A single acidic side chain marks this site: a glutamate in a loop of the target, just ahead of a short strand that runs serine, valine, valine. The target is the probable molybdenum cofactor guanylyltransferase from Halobacteria, of which the sequence shown may be one domain. The binder is a 65-residue minibinder. Every structure and every outcome described here is computed from predicted interfaces; nothing has been measured.

Target sequence: MVADRGEGQFGSESESESESESKSECEWASSPTGRTAVILAGGYSRRFGDADKAVAELAGTPMIRHVADRLAPVVETVVVNCRAEQRPAIREALADGVDPMFAVDPVPGRGPMSGILTGLRATHTDVVAVVACDMPFVDPDFVSSLFAQLSNADDTVDPEAIVPQLEFRHLQPTQAVYRTQPMIDACERALARGDSRVQDALAELESVVLDEHEVRERTVLESFENVNTQAKLEAVAKRL

Starting design: MARASARRVGSDYIRVVLTRDGEPARLILFRFPRSADRFNPARALTETEAEYELVVRAVREALRR

The two are predicted to dock like this:
């Protein structure tokens, strides 16, 4: 099979043009190859009573299934970060769909930074999206655009994270894209200091923050809606 | 003591470093360095109004160049 090579900037290259890889990447040509999505499902669901929000049904479909199905076309691999006891129910919720890898928290309930780190350690690609399992309206085109922003940086800028910001201060680190190894290293250093907030890891990365103006150019804010109570789940189901 | 510095990087970014005693440096790239009205990312990095003002001042100085 002959690989298609795009026309690049061949004038400055010392190698044969027939062996050159394309130097340009277009958003419409973005590929899921080399991308992983980590879905964070390991948090406790206290607002759902004893029920697990990850597998609670929204309009007849488990919540995590909505997220996984939306992310599947944008990535090569889906990793689910969860507690060990959740695995059977999540496997059933994703049956017939995405075949995920599981990244089980070694110590449950240690917060989102520990879950991110656990998921990233199971990741085999250089770039990764992190998405919370309670964001069933995640926009695959928006996530693809975050991946593209990491790939399209020029030689003078090499960002390690693209993180949305909603309202005045609310970073969305659980709908964001990271370079895998830099984020692993940042999480490890922050945890070693006793820090627990994802912002503490982000402080060590070269991050691009997409403010709300830039987010609204790319998606609707409903794509970030957390469905984290039974009442909200019922209200959202009526709108479908 | 908090300190902020900023410099232009390429045509579309300003790199900002905010350093606190006992805290790691904090890094951000502002995508639209020519818009003073877009200091919302500085709010995400800073804990106090004094830190916010340090970052805004550094970014404005980098834009004037």
């Amino acid at each position: 099979m002959v690989a298609d090579r795009g026309e690049g900037q061949f004038g400055s290259e010392s190698e044969s043009e027939s062996e050159s890889e394309s130097k340009s990447e277009c958003e419409w040509a973005s590929s899921p190859t080399g991308r992983t999505a980590v879905i964070l499902a390991g948090g406790y669901s206290r607002r759902f009573g004893d029920a697990d929000k990850a597998v609670a049904e929204l309009a007849g479909t488990p919540m995590i299934r909505h997220v996984a199905d939306r992310l599947a076309p944008v990535v090569e691999t889906v990793v689910v970060n969860c507690r060990a006891e959740q695995r059977p129910a999540i496997r059933e919720a994703l049956a017939d769909g995405v075949d995920p890898m599981f990244a089980v928290d070694p110590v449950p309930g240690r917060g989102p930074m520990s879950g991110i780190l656990t998921g990233l350690r199971a990741t085999h690609t250089d770039v990764v999206a992190v998405v919370a399992c309670d964001m069933p309206f995640v926009d695959p085109d928006f996530v693809s655009s975050l991946f593209a922003q990491l790939s399209n940086a020029d030689d003078t800028v090499d960002p390690e994270a693209i993180v949305p910001q909603l309202e005045f201060r609310h970073l969305q680190p659980t709908q964001a894209v990271y370079r895998t190894q830099p984020m692993i290293d940042a999480c490890e250093r922050a945890l070693a200091r006793g820090d627990s907030r994802v912002q503490d890891a982000l402080a060590e990365l070269e991050s691009v923050v997409l403010d709300e103006h830039e987010v609204r150019e790319r998606t609707v804010l409903e794509s970030f809606e957390n469905v984290n109570t039974q009442a909200k789940l019922e209200a959202v189901a009526k709108r479908l | 003591m908090a300190r902020a510095s900023a410099r232009r990087v390429g045509s579309d970014y300003i790199r900002v470093v905010l350093t606190r005693d006992g805290e790691p440096a904090r890094l951000i790239l502002f995508r639209f360095p020519r818009s003073a009205d877009r200091f919302n990312p500085a709010r995400a990095l800073t804990e106090t109004e004094a830190e916010y003002e340090l970052v805004v001042r550094a970014v404005r100085e980098a834009l004037r160049r």

The glutamate is target Glu206, and the strand after it holds Ser207, Val208 and Val209. In the starting design, binder Arg15 on strand 2 forms a salt bridge with Glu206, while Leu29 on strand 3 lies against Glu206 and Val208 and pairs backbone to backbone with Ser207. Further along strand 3, Arg26 forms a salt bridge with target Asp200, and Arg31 forms one with Glu214. The binder's helix 1 covers the other side of the site, where Arg38 pairs with Asp211 and Ala44 touches Leu171. This starting design is the first incumbent, the design each new one must beat.

## Arg15Ile with Pro41Arg

The first design carries two substitutions, Arg15Ile on strand 2 and Pro41Arg on helix 1. It ranks far worse than the incumbent, which stays in place. In the incumbent, Arg15 pairs with target Glu206, and Pro41 rests on Val209 and Asp211. Neither new side chain settles into a reliable predicted position. A likely contributor is the lost charge at position 15, since isoleucine cannot answer an acid, but the pair does not separate the two effects.

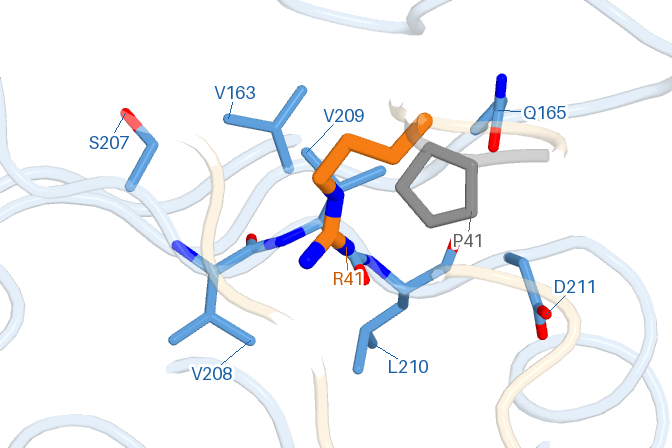
Close-up of Pro41Arg, the variant laid onto the earlier design's pose, with the old side chain gray, the new one orange and target residues including Val209 and Asp211 blue. Only one of the repeated predictions is pictured each time, with dashes for its possible hydrogen bonds; only those that persist from model to model count as bonds in the text.

## Arg26His with Leu29Gly

Both substitutions in this design fall on strand 3: Arg26His and Leu29Gly. It is predicted to bind worse than the starting design, still the incumbent. Arg26 forms a salt bridge with target Asp200 and touches Ala203; Leu29 covers Pro159, Glu206 and Val208. The model places neither replacement with confidence. Glycine has no side chain with which to cover Val208, which may explain part of the loss.

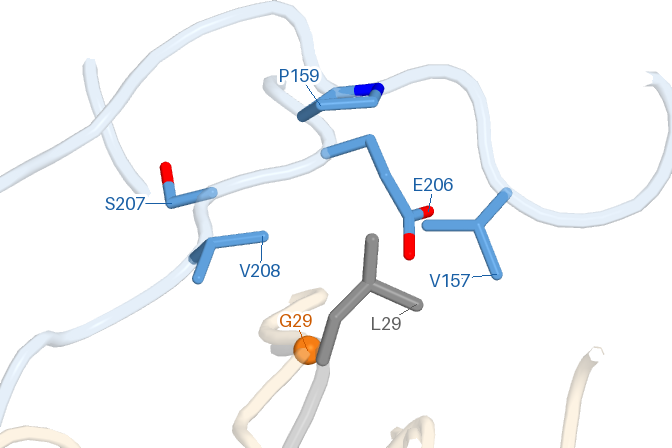
Close-up of Leu29Gly, with target residues Val157, Pro159, Glu206, Ser207 and Val208.

## Ala25Pro with Leu27Ala

Here Ala25Pro alters the loop before strand 3, and Leu27Ala shortens a side chain on the strand itself. The design is computed to be unfavorable relative to the incumbent and is set aside. Ala25 makes only marginal contact with target Ala203 and Glu204, whereas Leu27 sits against Leu205. No dependable placement emerges for either new residue. Alanine's smaller surface probably covers Leu205 less well, though the proline may matter as much.

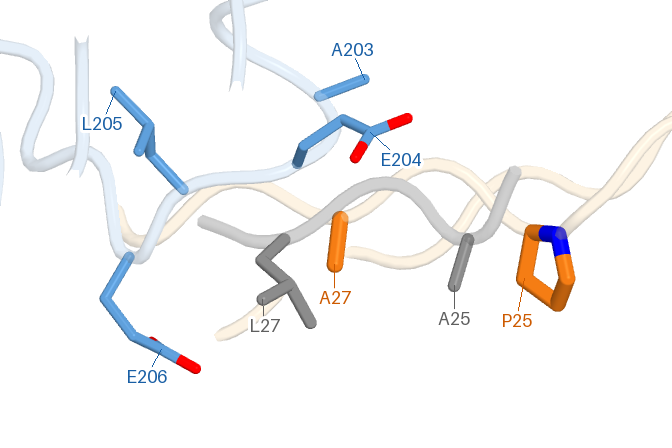
Close-up of Leu27Ala and Ala25Pro, with target residues Ala203, Glu204, Leu205 and Glu206.

## Tyr13Glu with Arg38Asn

This design combines Tyr13Glu on strand 2 with Arg38Asn at the start of helix 1. Against the unchanged incumbent, it ranks far worse. Tyr13 lies on target Val157 and Val208, and Arg38 holds Asp211 through a salt bridge while also contacting His213. The predicted positions of Glu13 and Asn38 are too uncertain to interpret. It seems reasonable that a charged glutamate is a poor exchange for an aromatic ring beside two valines; how much Asn38 adds is unknown.

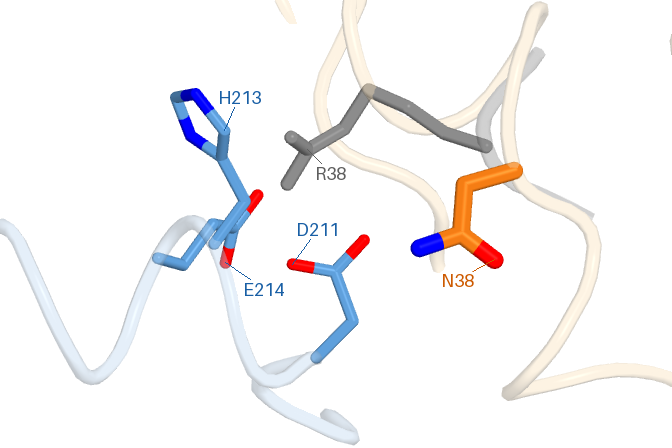
Close-up of Arg38Asn, with target residues Asp211, His213 and Glu214.

## Arg15His with Pro24Trp

Arg15 changes again, this time to histidine, together with Pro24Trp in the loop before strand 3. The outcome is predicted to be far worse than the incumbent's. Arg15 supplies the salt bridge to target Glu206, and Pro24 contacts Arg193 and Glu204. Neither histidine nor tryptophan finds a trustworthy place at the interface. Histidine is less reliably charged than arginine, so a weaker answer to Glu206 is one plausible cause.

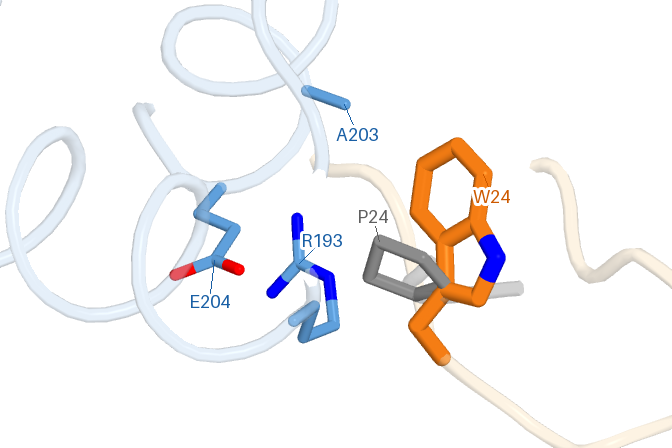
Close-up of Pro24Trp, the variant laid onto the earlier design's pose, with target residues Arg193, Ala203 and Glu204.

## Ala25Pro with Leu29Phe

Ala25Pro returns, now beside Leu29Phe on strand 3. This design also ranks worse, and the starting design remains the incumbent. Leu29 covers Pro159, Glu206 and Val208 of the target and pairs with the Ser207 backbone; what Phe29 would do instead cannot be read from the uncertain model. The bulk of a rigid ring may suit this position less well than leucine, but Ala25Pro could equally be responsible.

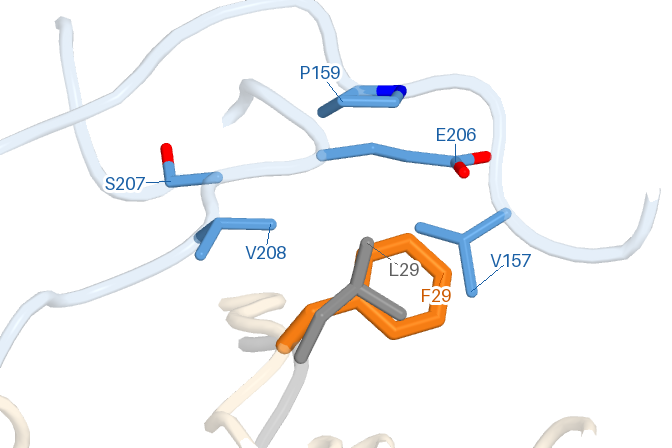
Close-up of Leu29Phe, with target residues Val157, Pro159, Glu206, Ser207 and Val208.

## Ala25Tyr with Asn40Phe

Two aromatic residues enter together, Ala25Tyr in the loop and Asn40Phe on helix 1. The combination is computed to be unfavorable against the incumbent. Tyr25 makes no lasting contact with the target, and Phe40 keeps only the backbone hydrogen bond to Gln165 that Asn40 already makes. Elsewhere, Leu29 gains Val157, but Arg38 loses Asp211 and His213, and Pro41 loses Val209. The added bulk apparently earns too little to repay those losses.

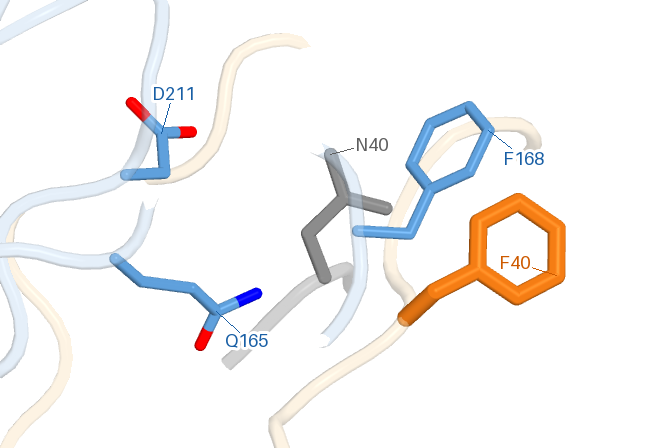
Close-up of Asn40Phe, with target residues Gln165, Phe168 and Asp211.

## Leu29Glu with Phe32Met

Leu29Glu puts an acid on strand 3, and Phe32Met alters the loop that follows. The design is predicted to bind far worse than the incumbent. Leu29 sits among target Pro159, Glu206 and Val208, while Phe32 rests on Glu214. Neither replacement has a firm predicted position. Like charges repel, so a glutamate near Glu206 is a probable liability; Phe32Met has no separate test.

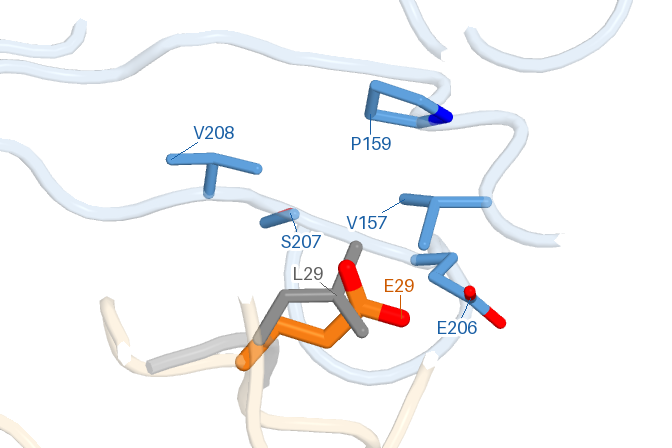
Close-up of Leu29Glu, the variant laid onto the earlier design's pose, with target residues Val157, Pro159, Glu206, Ser207 and Val208.

## Arg15Pro with Pro41Thr

Positions 15 and 41 change together once more, as Arg15Pro and Pro41Thr. The result ranks far worse, leaving the starting design as the incumbent. At stake are the salt bridge from Arg15 to target Glu206 and the contacts of Pro41 with Val209 and Asp211. The model commits to no position for either new residue. Proline carries no charge to meet Glu206 and also disfavors regular strand pairing, so position 15 is a likely, though unproven, source of the trouble.

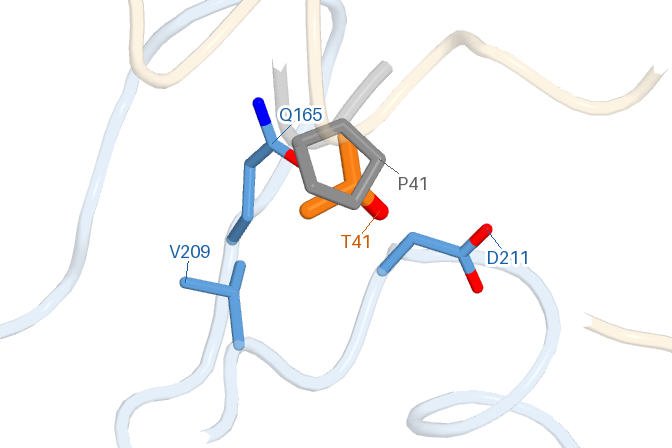
Close-up of Pro41Thr, the variant laid onto the earlier design's pose, with target residues Gln165, Val209 and Asp211.

## Leu29Met with Ala44Phe

This design pairs Leu29Met on strand 3 with Ala44Phe on helix 1. It ranks better than the starting design and becomes the new incumbent. Met29 contacts target Val157, Glu206, Ser207 and Val208, and its backbone pairs with both Ser207 and Val209. Phe44 keeps Leu171 and adds Gln199. Arg34 gains His213 and Phe39 gains Phe168, although Arg38 gives up Asp211 and His213, and Asn40 its hydrogen bond to Gln165. Greater nonpolar coverage may outweigh these losses, with the credit shared between the two substitutions.

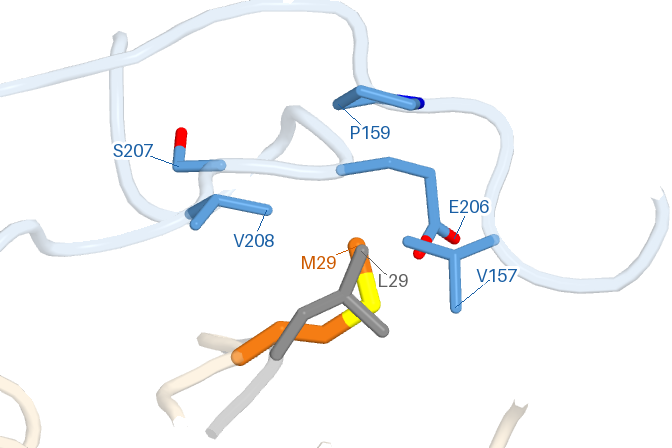
Close-up of Leu29Met, with target residues Val157, Pro159, Glu206, Ser207 and Val208.

## Leu27Phe with Ile28Gln

Built on the incumbent with Met29 and Phe44, this design adds Leu27Phe and Ile28Gln, neighbors on strand 3. It is predicted to bind worse and is not carried forward. Phe27 keeps the backbone pairing with target Ala203 but trades Leu205 and Glu206 for Glu204. Gln28 still touches Val209. Contacts from Pro24 to Arg193, Phe39 to Phe168 and Pro41 to Val209 disappear. A polar glutamine is probably a poorer partner for Val209 than isoleucine, but the effects of the two substitutions cannot be divided.

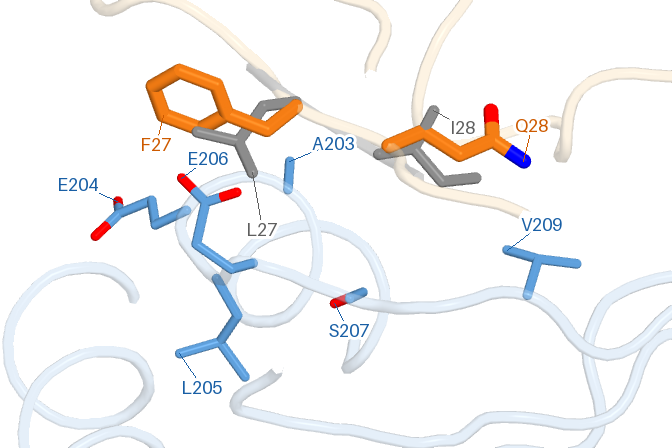
Close-up of Leu27Phe and Ile28Gln, with target residues Ala203, Glu204, Leu205, Glu206, Ser207 and Val209.

## Arg26Phe with Leu27Ala

Arg26Phe and Leu27Ala alter adjacent strand 3 positions in the same incumbent. The design ranks far worse. Phe26 loses the salt bridge to target Asp200 and only grazes Ala203; Ala27 loses its backbone pairing with Ala203 and keeps faint contact there and at Leu205. Gly10, Pro24 and Met29 also lose contacts, against a single gain, Met29 on Pro159. An uncharged ring cannot replace arginine's attraction to Asp200, which offers a partial explanation.

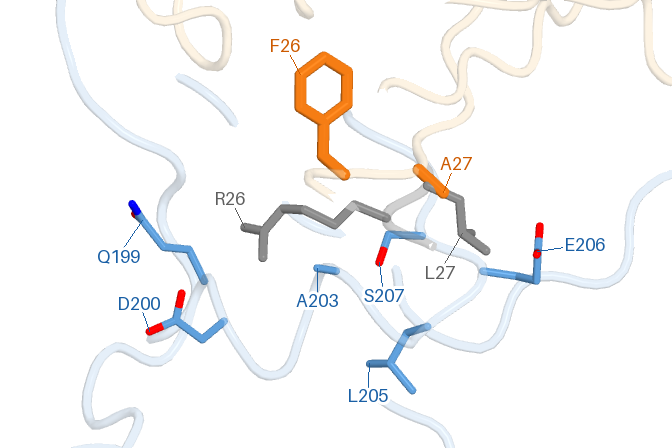
Close-up of Leu27Ala and Arg26Phe, with target residues Gln199, Asp200, Ala203, Leu205, Glu206 and Ser207.

## Leu27Lys with Phe39Gln

Position 27 now becomes lysine, and Phe39Gln changes helix 1. Computed to be favorable against the incumbent, this design takes its place. Lys27 keeps the backbone pairing with target Ala203 and the contacts with Leu205 and Glu206, then adds Glu204 and a salt bridge with Glu206. Gln39 retains Phe168 but gives up Gln165 and Arg169. Lysine's positive charge suits this acidic stretch and plausibly accounts for some of the gain, though Phe39Gln is never tested alone.

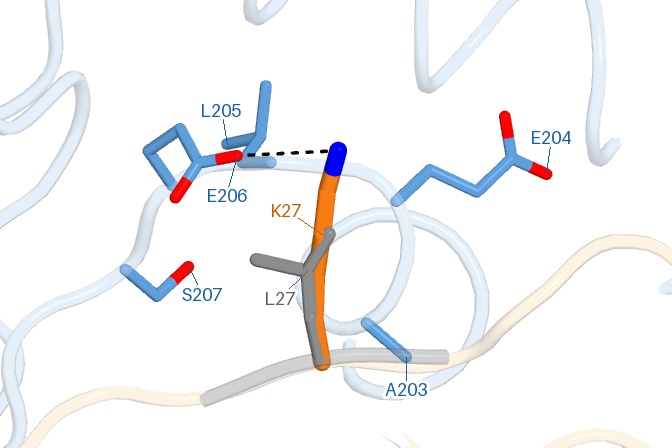
Close-up of Leu27Lys, with target residues Ala203, Glu204, Leu205, Glu206 and Ser207.

## Asn40Trp with Pro41Trp

Two neighboring residues on helix 1 become tryptophan: Asn40Trp and Pro41Trp. The design is predicted to bind better than the incumbent and replaces it. Asn40 has no steady target contact beforehand; Trp40 covers Gln165, Arg169 and Val209. Trp41, by contrast, loses Pro41's touch on Val209 and gains nothing on the target. Pro24 gains Glu204, while new salt bridges link Arg34 to Glu214 and Asp37 to Arg169. Met29 loses Glu206, and Glu47 loses Arg197. The broad aromatic surface of Trp40 is the likelier contributor, but the pair is untested in parts.

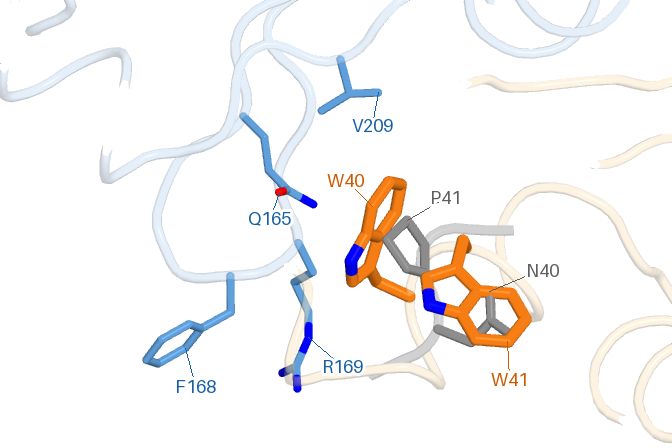
Close-up of Asn40Trp and Pro41Trp, the old binder laid onto the new pose, with target residues Gln165, Phe168, Arg169 and Val209.

## Pro24Ala with Arg34Lys

The substitutions here are Pro24Ala and Arg34Lys, each in a loop flanking strand 3. The design ranks far worse, so the incumbent with both tryptophans stands. Ala24 loses target Arg193 and Glu204. Lys34 still touches His213 but forms neither of Arg34's salt bridges, to Asp211 and Glu214, and Asp37 also lets go of Arg169. Arginine's larger charged group can engage two acids more readily than lysine's single amine, a probable factor alongside the loss at position 24.

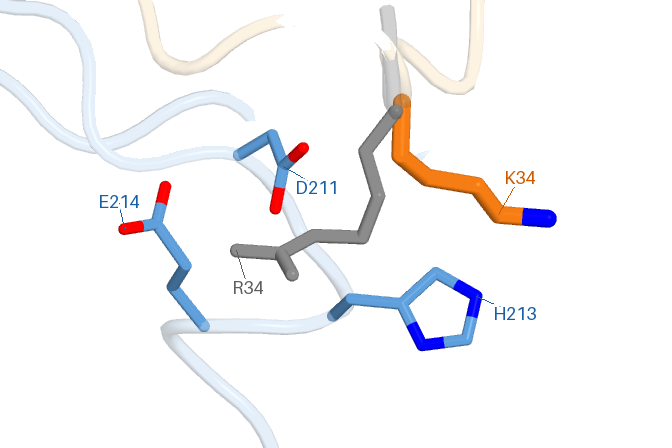
Close-up of Arg34Lys, with target residues Asp211, His213 and Glu214.

## The final design

The last incumbent is the best design overall, and it ranks far better than the starting design. It carries Leu27Lys, Leu29Met, Phe39Gln, Asn40Trp, Pro41Trp and Ala44Phe, and its predicted interface is confident.

Final design: MARASARRVGSDYIRVVLTRDGEPARKIMFRFPRSADRQWWARFLTETEAEYELVVRAVREALRR

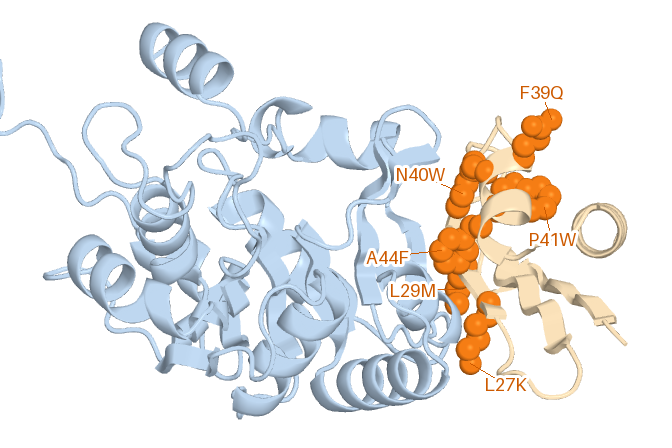
The whole final complex, with the target pale blue, the binder pale orange and the side chains that differ from the starting design as orange spheres.

## What this target wants from a binder

The predictions favor positive charge opposite the target's acids. Arg15 and Lys27 both meet Glu206, Arg26 meets Asp200, Arg31 meets Glu214, and Arg34 bridges Asp211 and Glu214. Every replacement of Arg15 or Arg26 ranks worse, as does Arg34Lys, even though lysine keeps the charge. At position 27, lysine appears in a better design, while alanine and phenylalanine appear only in worse ones. All these results come from paired substitutions, so they guide rather than prove.

Beside the valines, the predictions favor side chains that are nonpolar and well fitted. Position 29 accepts methionine in a better design, whereas glycine, phenylalanine and glutamate all accompany losses. Tyr13 and Ile28 likewise face valines, and the single polar replacement tried at each ranks worse.

On helix 1, broad aromatic surface looks useful where it reaches the target: Trp40 over Gln165, Arg169 and Val209, and Phe44 over Leu171, Gln199, Leu202 and Ala203. Size alone is no guarantee, since Phe40 arrives in a worse design with no new contact of its own. The value of Trp41 remains unclear, because it touches nothing on the target.

The features to avoid are an acid near Glu206, the loss of an arginine that pairs with an acid, and changes in the loop before strand 3. There, Pro24 fares worse as either tryptophan or alanine, and Ala25 as either proline or tyrosine, though always with a second substitution present.